Binder substitutions against a DUF1905 protein

The target is a DUF1905 domain-containing protein from Sphingomonadales, with this sequence: MTDMVEATVPLTCWRGDRGTYHLVVITGETADAIAMHARLHRLEYGRQRGFGSVKVIARIGETQWKTSVFPQNKSAPSSSEAVGPQEREWVLLVSKKVMRAEDLAEGDEVRLELELI

Its site is a set of strands and adjoining loops bearing aromatic, aliphatic and polar side chains. The starting design is a helical minibinder of 67 residues: MSEAEKQRILKATTAILRKDVRYLREDEGFTDNEVFMILMQKLKEKFKNSAELFNRAMNRLVVLLEQ

Predicted structure:
């Protein structure tokens, strides 16, 4: 029962003094599916590993690679009585190698497929 | 917040990051890209109210990863 999800998301970056790191932020129903998978994996194996990450096989175009997606809370969660799941995002780093292989640039809409492991 | 206070916070944060990088590399065996992502998550939560401190701490993390 392999979980497959997909999303089309913009390629963004974090620019530091020593280099630029490219990433995508996964939200919405796809993020909810990843969160459910992470919860079920934790119940099956008893503990969270990797600081809440989910191992994936990622694919963009013809390029496929093993990596992880990492959870991220949105800043300033709702102040109302929302005690349910926080608005959770998942972040995936896109290496320069992948960007070159698929001719990606910051700002491109990236069609991402993830096999959740 | 004064620059002196910011420097104290960043110094303390860097000490924690140094331990975390060692642990994640050596005990968990994460690649440096994985360590970057894990600790970015931690720093984003810690400094959710200060983009300046988040970015300055992230630059300290990148330096640690180059070591």
């Amino acid at each position: 029962m392999t979980d497959m999800v997909e999303a089309t998301v913009p390629l963004t970056c974090w620019r530091g003094d020593r280099g630029t790191y490219h990433l995508v932020v996964i939200t919405g129903e796809t993020a909810d599916a990843i969160a459910m998978h992470a919860r079920l994996h934790r119940l099956e194996y008893g503990r969270q590993r990797g600081f809440g990450s989910v191992k994936v096989i990622a694919r963009i175009g013809e390029t496929q690679w093993k990596t992880s997606v990492f959870p991220q809370n949105k800043s300033a969660p709702s102040s109302s009585e929302a005690v349910g799941p926080q608005e959770r995002e998942w972040v995936l780093l896109v290496s320069k190698k992948v960007m070159r292989a698929e001719d990606l640039a910051e700002g491109d809409e990236v069609r991402l497929e993830l096999e959740l492991i | 917040m004064s620059e002196a206070e910011k420097q104290r916070i960043l110094k303390a944060t860097t000490a924690i990051l140094r331990k975390d990088v060692r642990y994640l590399r050596e005990d968990e065996g994460f690649t440096d890209n994985e360590v970057f992502m894990i600790l970015m998550q931690k720093l984003k939560e810690k400094f959710k109210n200060s983009a300046e401190l988040f970015n300055r701490a992230m630059n300290r993390l990148v330096v640690l990863l180059e070591q």

All structures and binding outcomes here are computed predictions, and none comes from an assay. Each candidate is made from the running best, initially the starting design, and compared with it.

The first candidate combines E45→M in helix 2 with F54→I in helix 3, where the original residues only graze target N73 and W14, respectively. The pair is predicted to be detrimental to binding. No reliable bound arrangement emerges, and such marginal contacts do not explain the loss or show which substitution causes it.

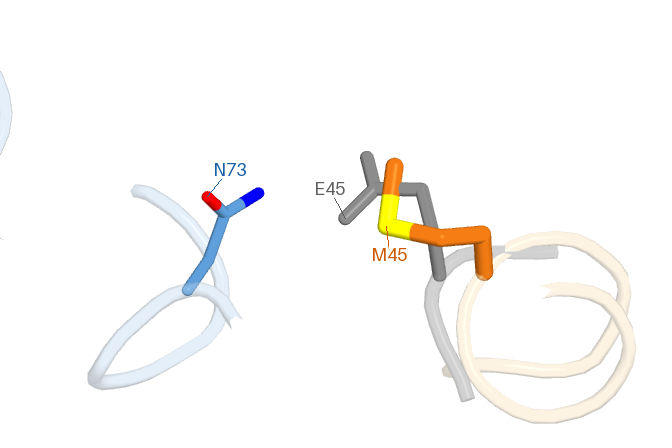
E45→M beside target N73, with the old side chain gray, the new one orange and target residues blue. Dashes in these pictures mark polar contacts in a single prediction; only those that persist from model to model count as bonds in the text.

M58→R replaces a helix 3 methionine that rests against target W14, on a strand. In the prediction, it makes the binder far less sticky. The arginine cannot be placed with confidence, but a charged group is probably a poor replacement for nonpolar packing at this spot on the indole.

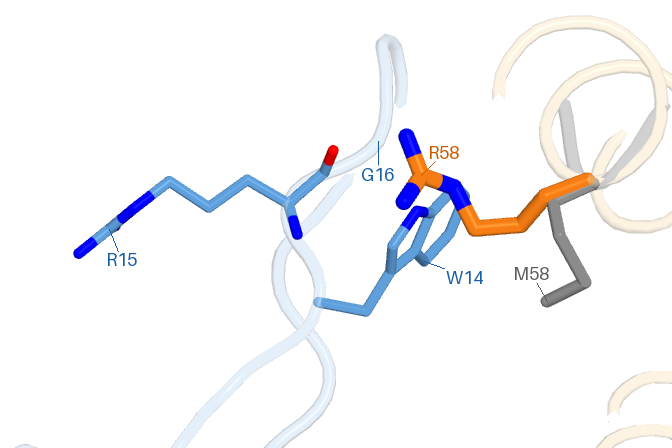
M58→R overlaid on the earlier pose, with target W14, R15 and G16.

E66→T changes a helix 3 glutamate that lies along target loop residue R18 and forms a salt bridge with it. This binder is expected to bind much more weakly. Its docking is uncertain, though a short, neutral threonine could not keep the charge pairing.

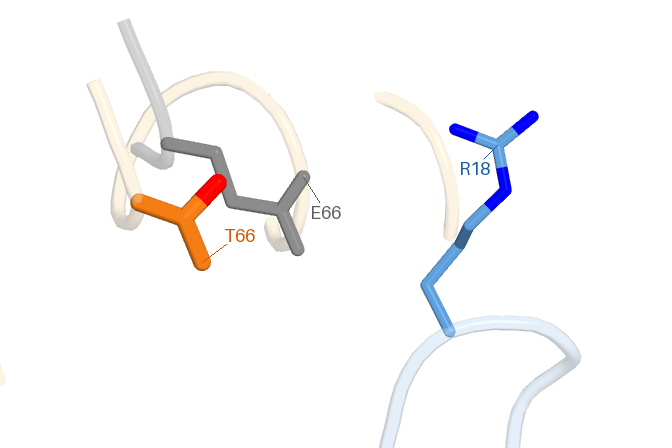
E66→T beside target R18.

F30→K and M37→T come together. Binder F30, in a loop, touches target G50, while M37 in helix 2 lies against target F70, V91, L92 and L93. The computed advantage goes to the running best by a wide margin. There is no dependable model of the complex, and since both substitutions remove hydrophobic surface, neither can be singled out.

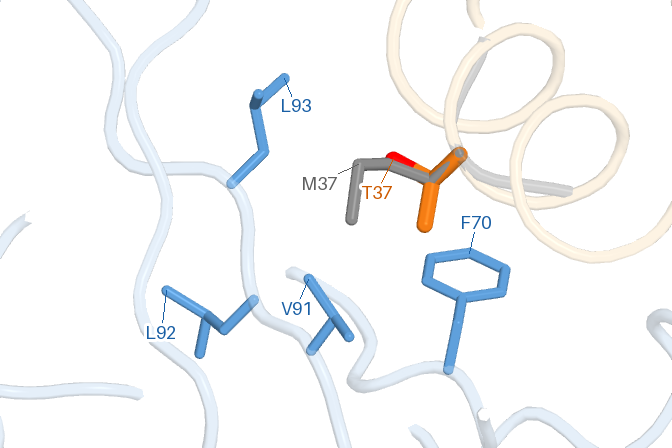
M37→T overlaid on the earlier pose, with target F70, V91, L92 and L93.

Another pair is K44→A and N55→L. The helix 2 lysine brushes target Q72, and the helix 3 asparagine hydrogen-bonds to target W14. Predicted engagement fades sharply. The new contacts are unresolved; I suspect the missing hydrogen bond, though this pair alone cannot establish that.

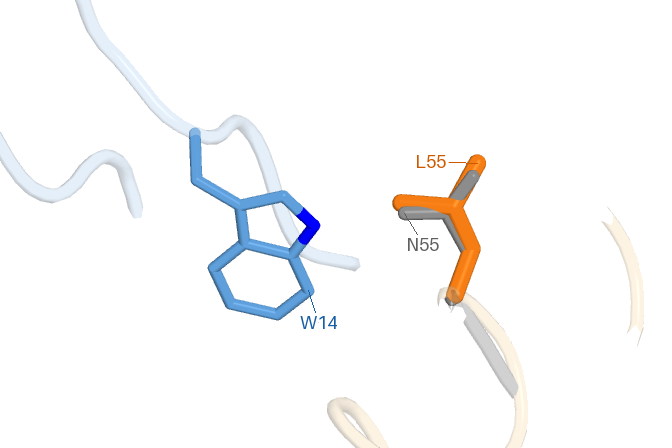
N55→L overlaid on the earlier pose, with target W14.

F36→I alters a helix 2 ring that sits against target W14 and Y21. The substitution is predicted to be unfavorable for binding. The binder finds no convincing placement, perhaps because a branched isoleucine cannot reproduce the broad contact between aromatic rings.

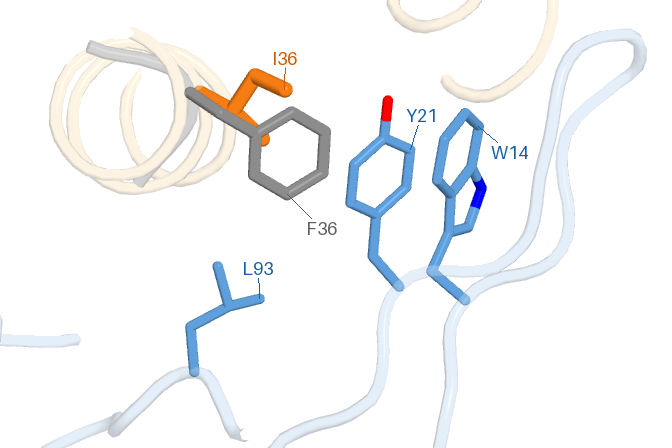
F36→I among target W14, Y21 and L93.

E66→L puts a hydrophobic residue in place of the glutamate paired with target R18. It is expected to be strongly detrimental to binding. The geometry is uncertain, but the result suggests that nonpolar contact with the arginine cannot stand in for a salt bridge.

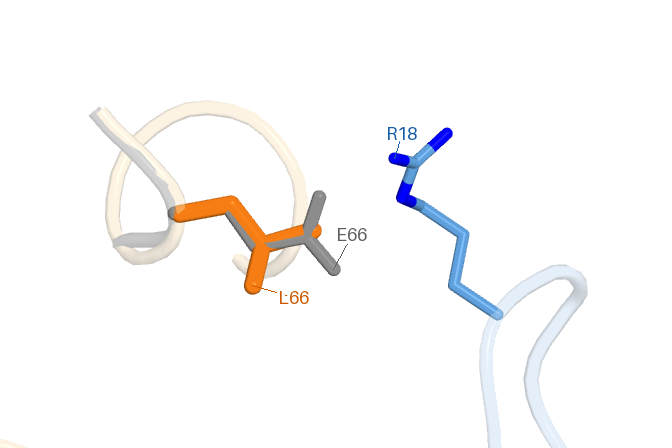
E66→L overlaid on the earlier pose, with target R18.

F36→H exchanges the phenyl ring against target W14 and Y21 for an imidazole. The modelled binder becomes far less sticky, with no trustworthy bound structure. Histidine costs more than isoleucine, so hydrophobicity seems to matter more here than simply having a ring.

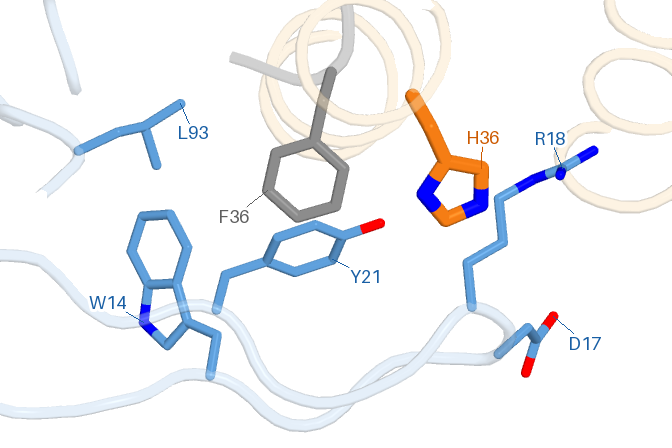
F36→H among target W14, D17, R18, Y21 and L93.

N55→I changes only the asparagine that hydrogen-bonds to target W14. Binding is predicted to be much weaker. The isoleucine's position is unresolved, but like leucine it has no polar group to offer the indole, which strengthens the case for that hydrogen bond.

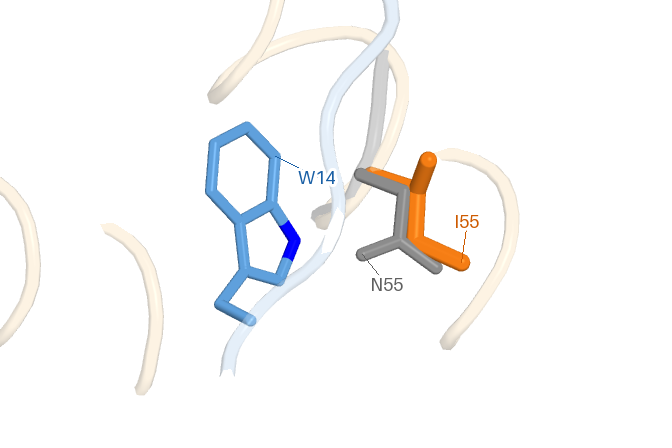
N55→I overlaid on the earlier pose, with target W14.

F30→Q replaces the loop phenylalanine resting on target G50. The calculation heavily favors the running best and gives no reliable complex. Glycine leaves the target backbone exposed, and a flat ring plausibly covers it better than a flexible polar chain does.

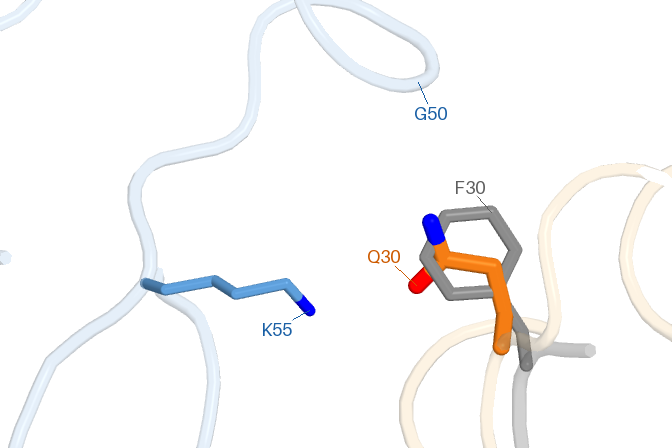
F30→Q near target G50 and K55.

E66→R reverses the charge that pairs with target R18. Engagement is expected to fall steeply. No clear binding mode emerges, and like charges would presumably repel. Threonine, leucine and arginine all lack the carboxylate, which looks like the common cause.

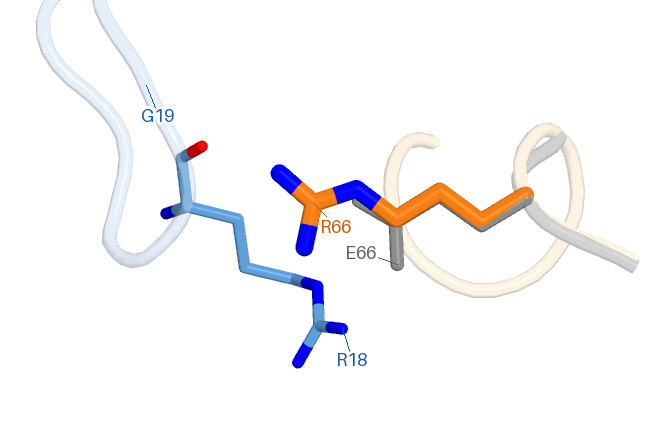
E66→R overlaid on the earlier pose, with target R18 and G19.

Q41→V changes a helix 2 glutamine that hydrogen-bonds to the backbone of target F51 and touches P71. The predicted effect is strongly favorable, and this becomes the running best. Valine sits against target Q72 instead. A compact nonpolar side chain may fit this strand surface well enough to outweigh the lost hydrogen bond.

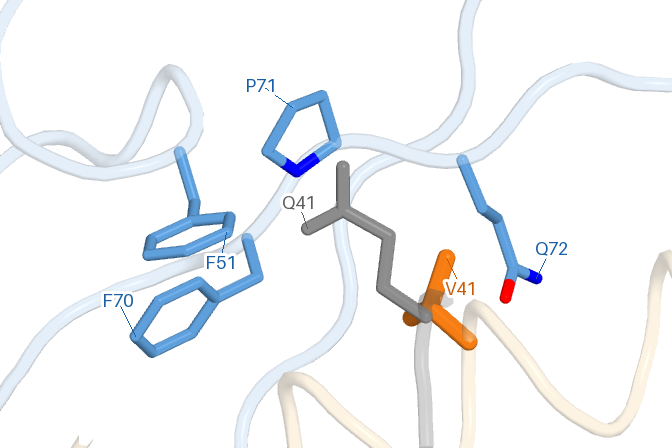
Q41→V with target F51, F70, P71 and Q72.

On that background come N33→D and M37→T, both in helix 2. The asparagine touches target L93, and the methionine spans target F70, V91, L92 and L93. The pair is predicted to be highly beneficial, and both are carried forward. D33 keeps the L93 contact, while T37 retains F70 and V91. Nearby, binder E34 now meets target S68 and hydrogen-bonds to its backbone, and binder F30 trades a contact with target F51 for one with F70. The helix may be settling differently, though neither substitution can take the credit alone. Threonine is evidently acceptable here, which casts suspicion on F30→K in the earlier pair, although the background also differs.

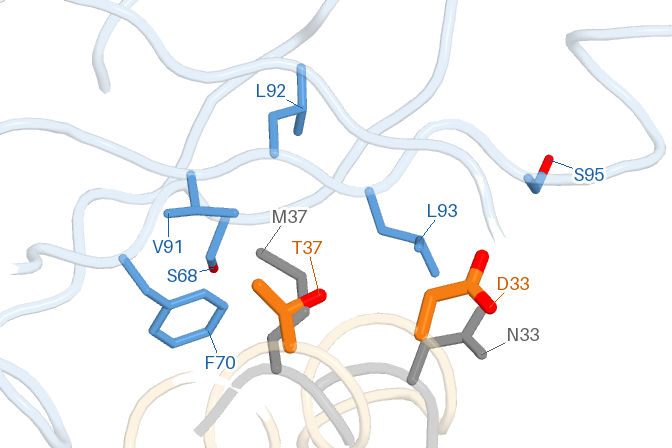
N33→D and M37→T with target S68, F70, V91, L92, L93 and S95.

E66→D shortens the acid that lies along target R18 and pairs with its charge. The modelled binder is about as sticky as before, so glutamate stays. Aspartate loses the packing but keeps the salt bridge, and binder V63 picks up contact with R18. Negative charge appears to matter more than length.

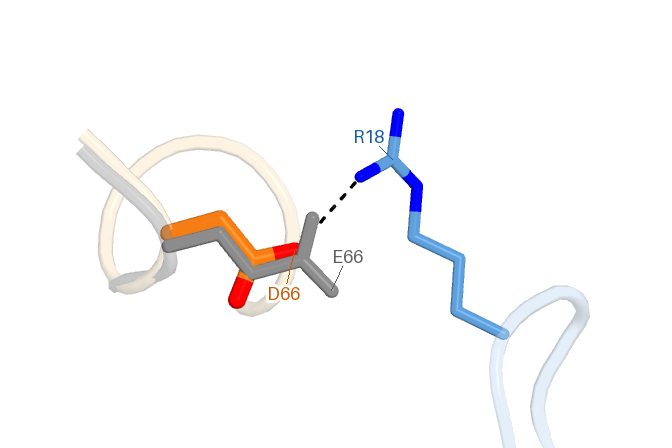
E66→D beside target R18.

N59→Y replaces a helix 3 asparagine that touches target W14 and D17, hydrogen-bonding to both the backbone and side chain of D17. This candidate is predicted to bind much more weakly. Tyrosine leans on D17 and R18, without the hydrogen bonds or the W14 contact. New contacts from binder V41 to target V91 and binder V63 to target R18 apparently cannot compensate.

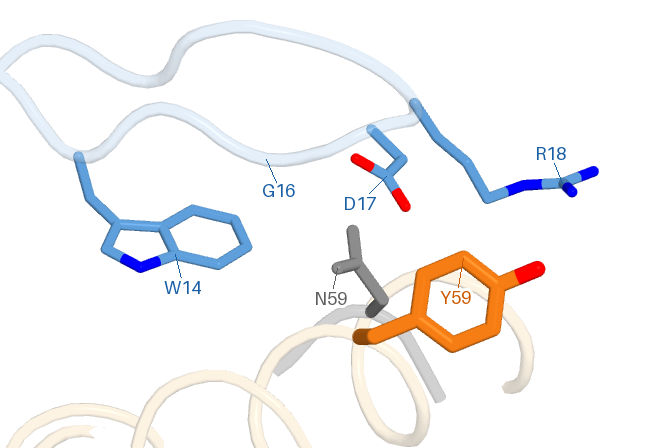
N59→Y with target W14, G16, D17 and R18.

I38→A trims a helix 2 residue lying against target F51 and F70. The computed advantage goes to the variant, which becomes the running best. Alanine still touches both rings, while binder L39 and K42 now reach F51 and binder V41 reaches target V91. Less bulk probably lets the surrounding helix fit more closely.

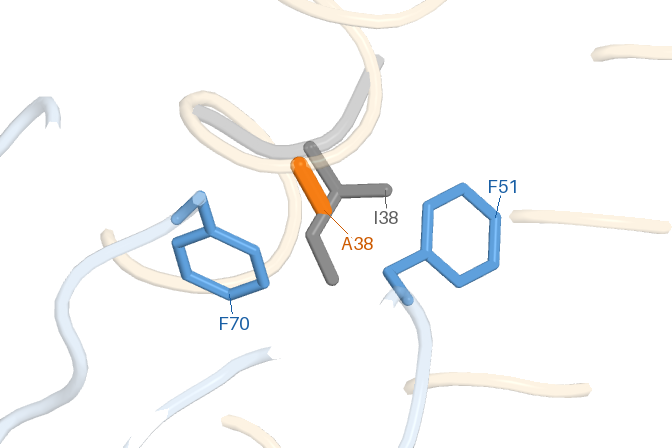
I38→A with target F51 and F70.

V63→E puts an acid in helix 3 where valine only skims target R18. Predicted engagement holds roughly steady, and valine is kept. Glutamate also makes only glancing contact, suggesting that an acid near R18 adds little unless it is positioned to pair with it.

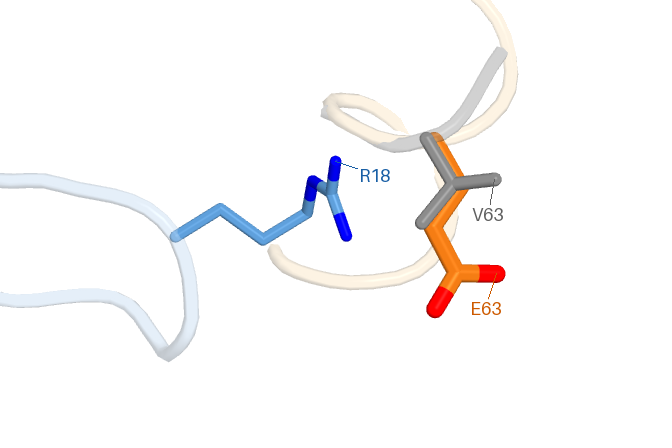
V63→E near target R18.

K44→N replaces the helix 2 lysine that brushes target Q72. The computed effect is about neutral, so lysine stays. Asparagine is just as peripheral. This tolerance fits the idea that N55→L drives the loss in its earlier pairing with K44→A.

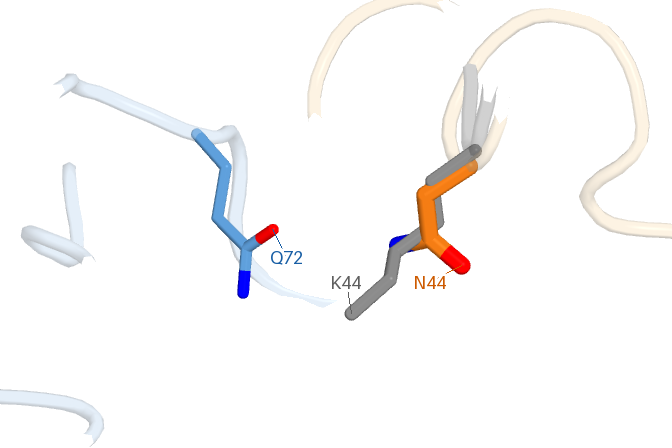
K44→N near target Q72.

The best design overall carries N33→D, M37→T, I38→A and Q41→V. It ranks far above the start in predicted binding, and its interface is modelled with confidence. Its sequence is: MSEAEKQRILKATTAILRKDVRYLREDEGFTDDEVFTALMVKLKEKFKNSAELFNRAMNRLVVLLEQ

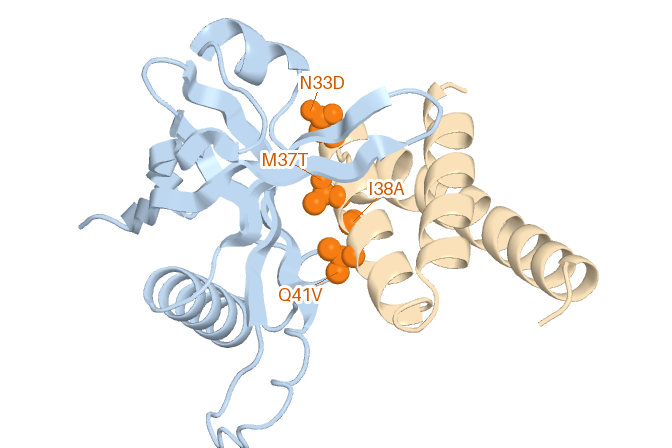
The final complex, with the target pale blue, the binder pale orange and side chains that differ from the start as orange spheres.

The predictions favor a binder that holds two neighboring regions of this target. Around target W14 and Y21, they favor hydrophobic packing from binder F36 and M58, with V62 alongside. They also favor specific polar partners there: binder N55 for target W14, binder N59 for target D17, and an acid of either length at binder position 66 for target R18.

Across target F51, F70 and V91, the preference is for compact side chains on helix 2, namely alanine at 38, valine at 41, and threonine at 37 together with aspartate at 33. Binder F30 covers target G50 and F70, and binder E34 hydrogen-bonds to target S68, while positions 44 and 63 seem more forgiving. The predictions argue against polar or charged replacements at binder positions 30, 36 and 58, hydrophobic or bulky ones for the asparagines at 55 and 59, the larger original side chains at 38 and 41, and loss of the negative charge at 66.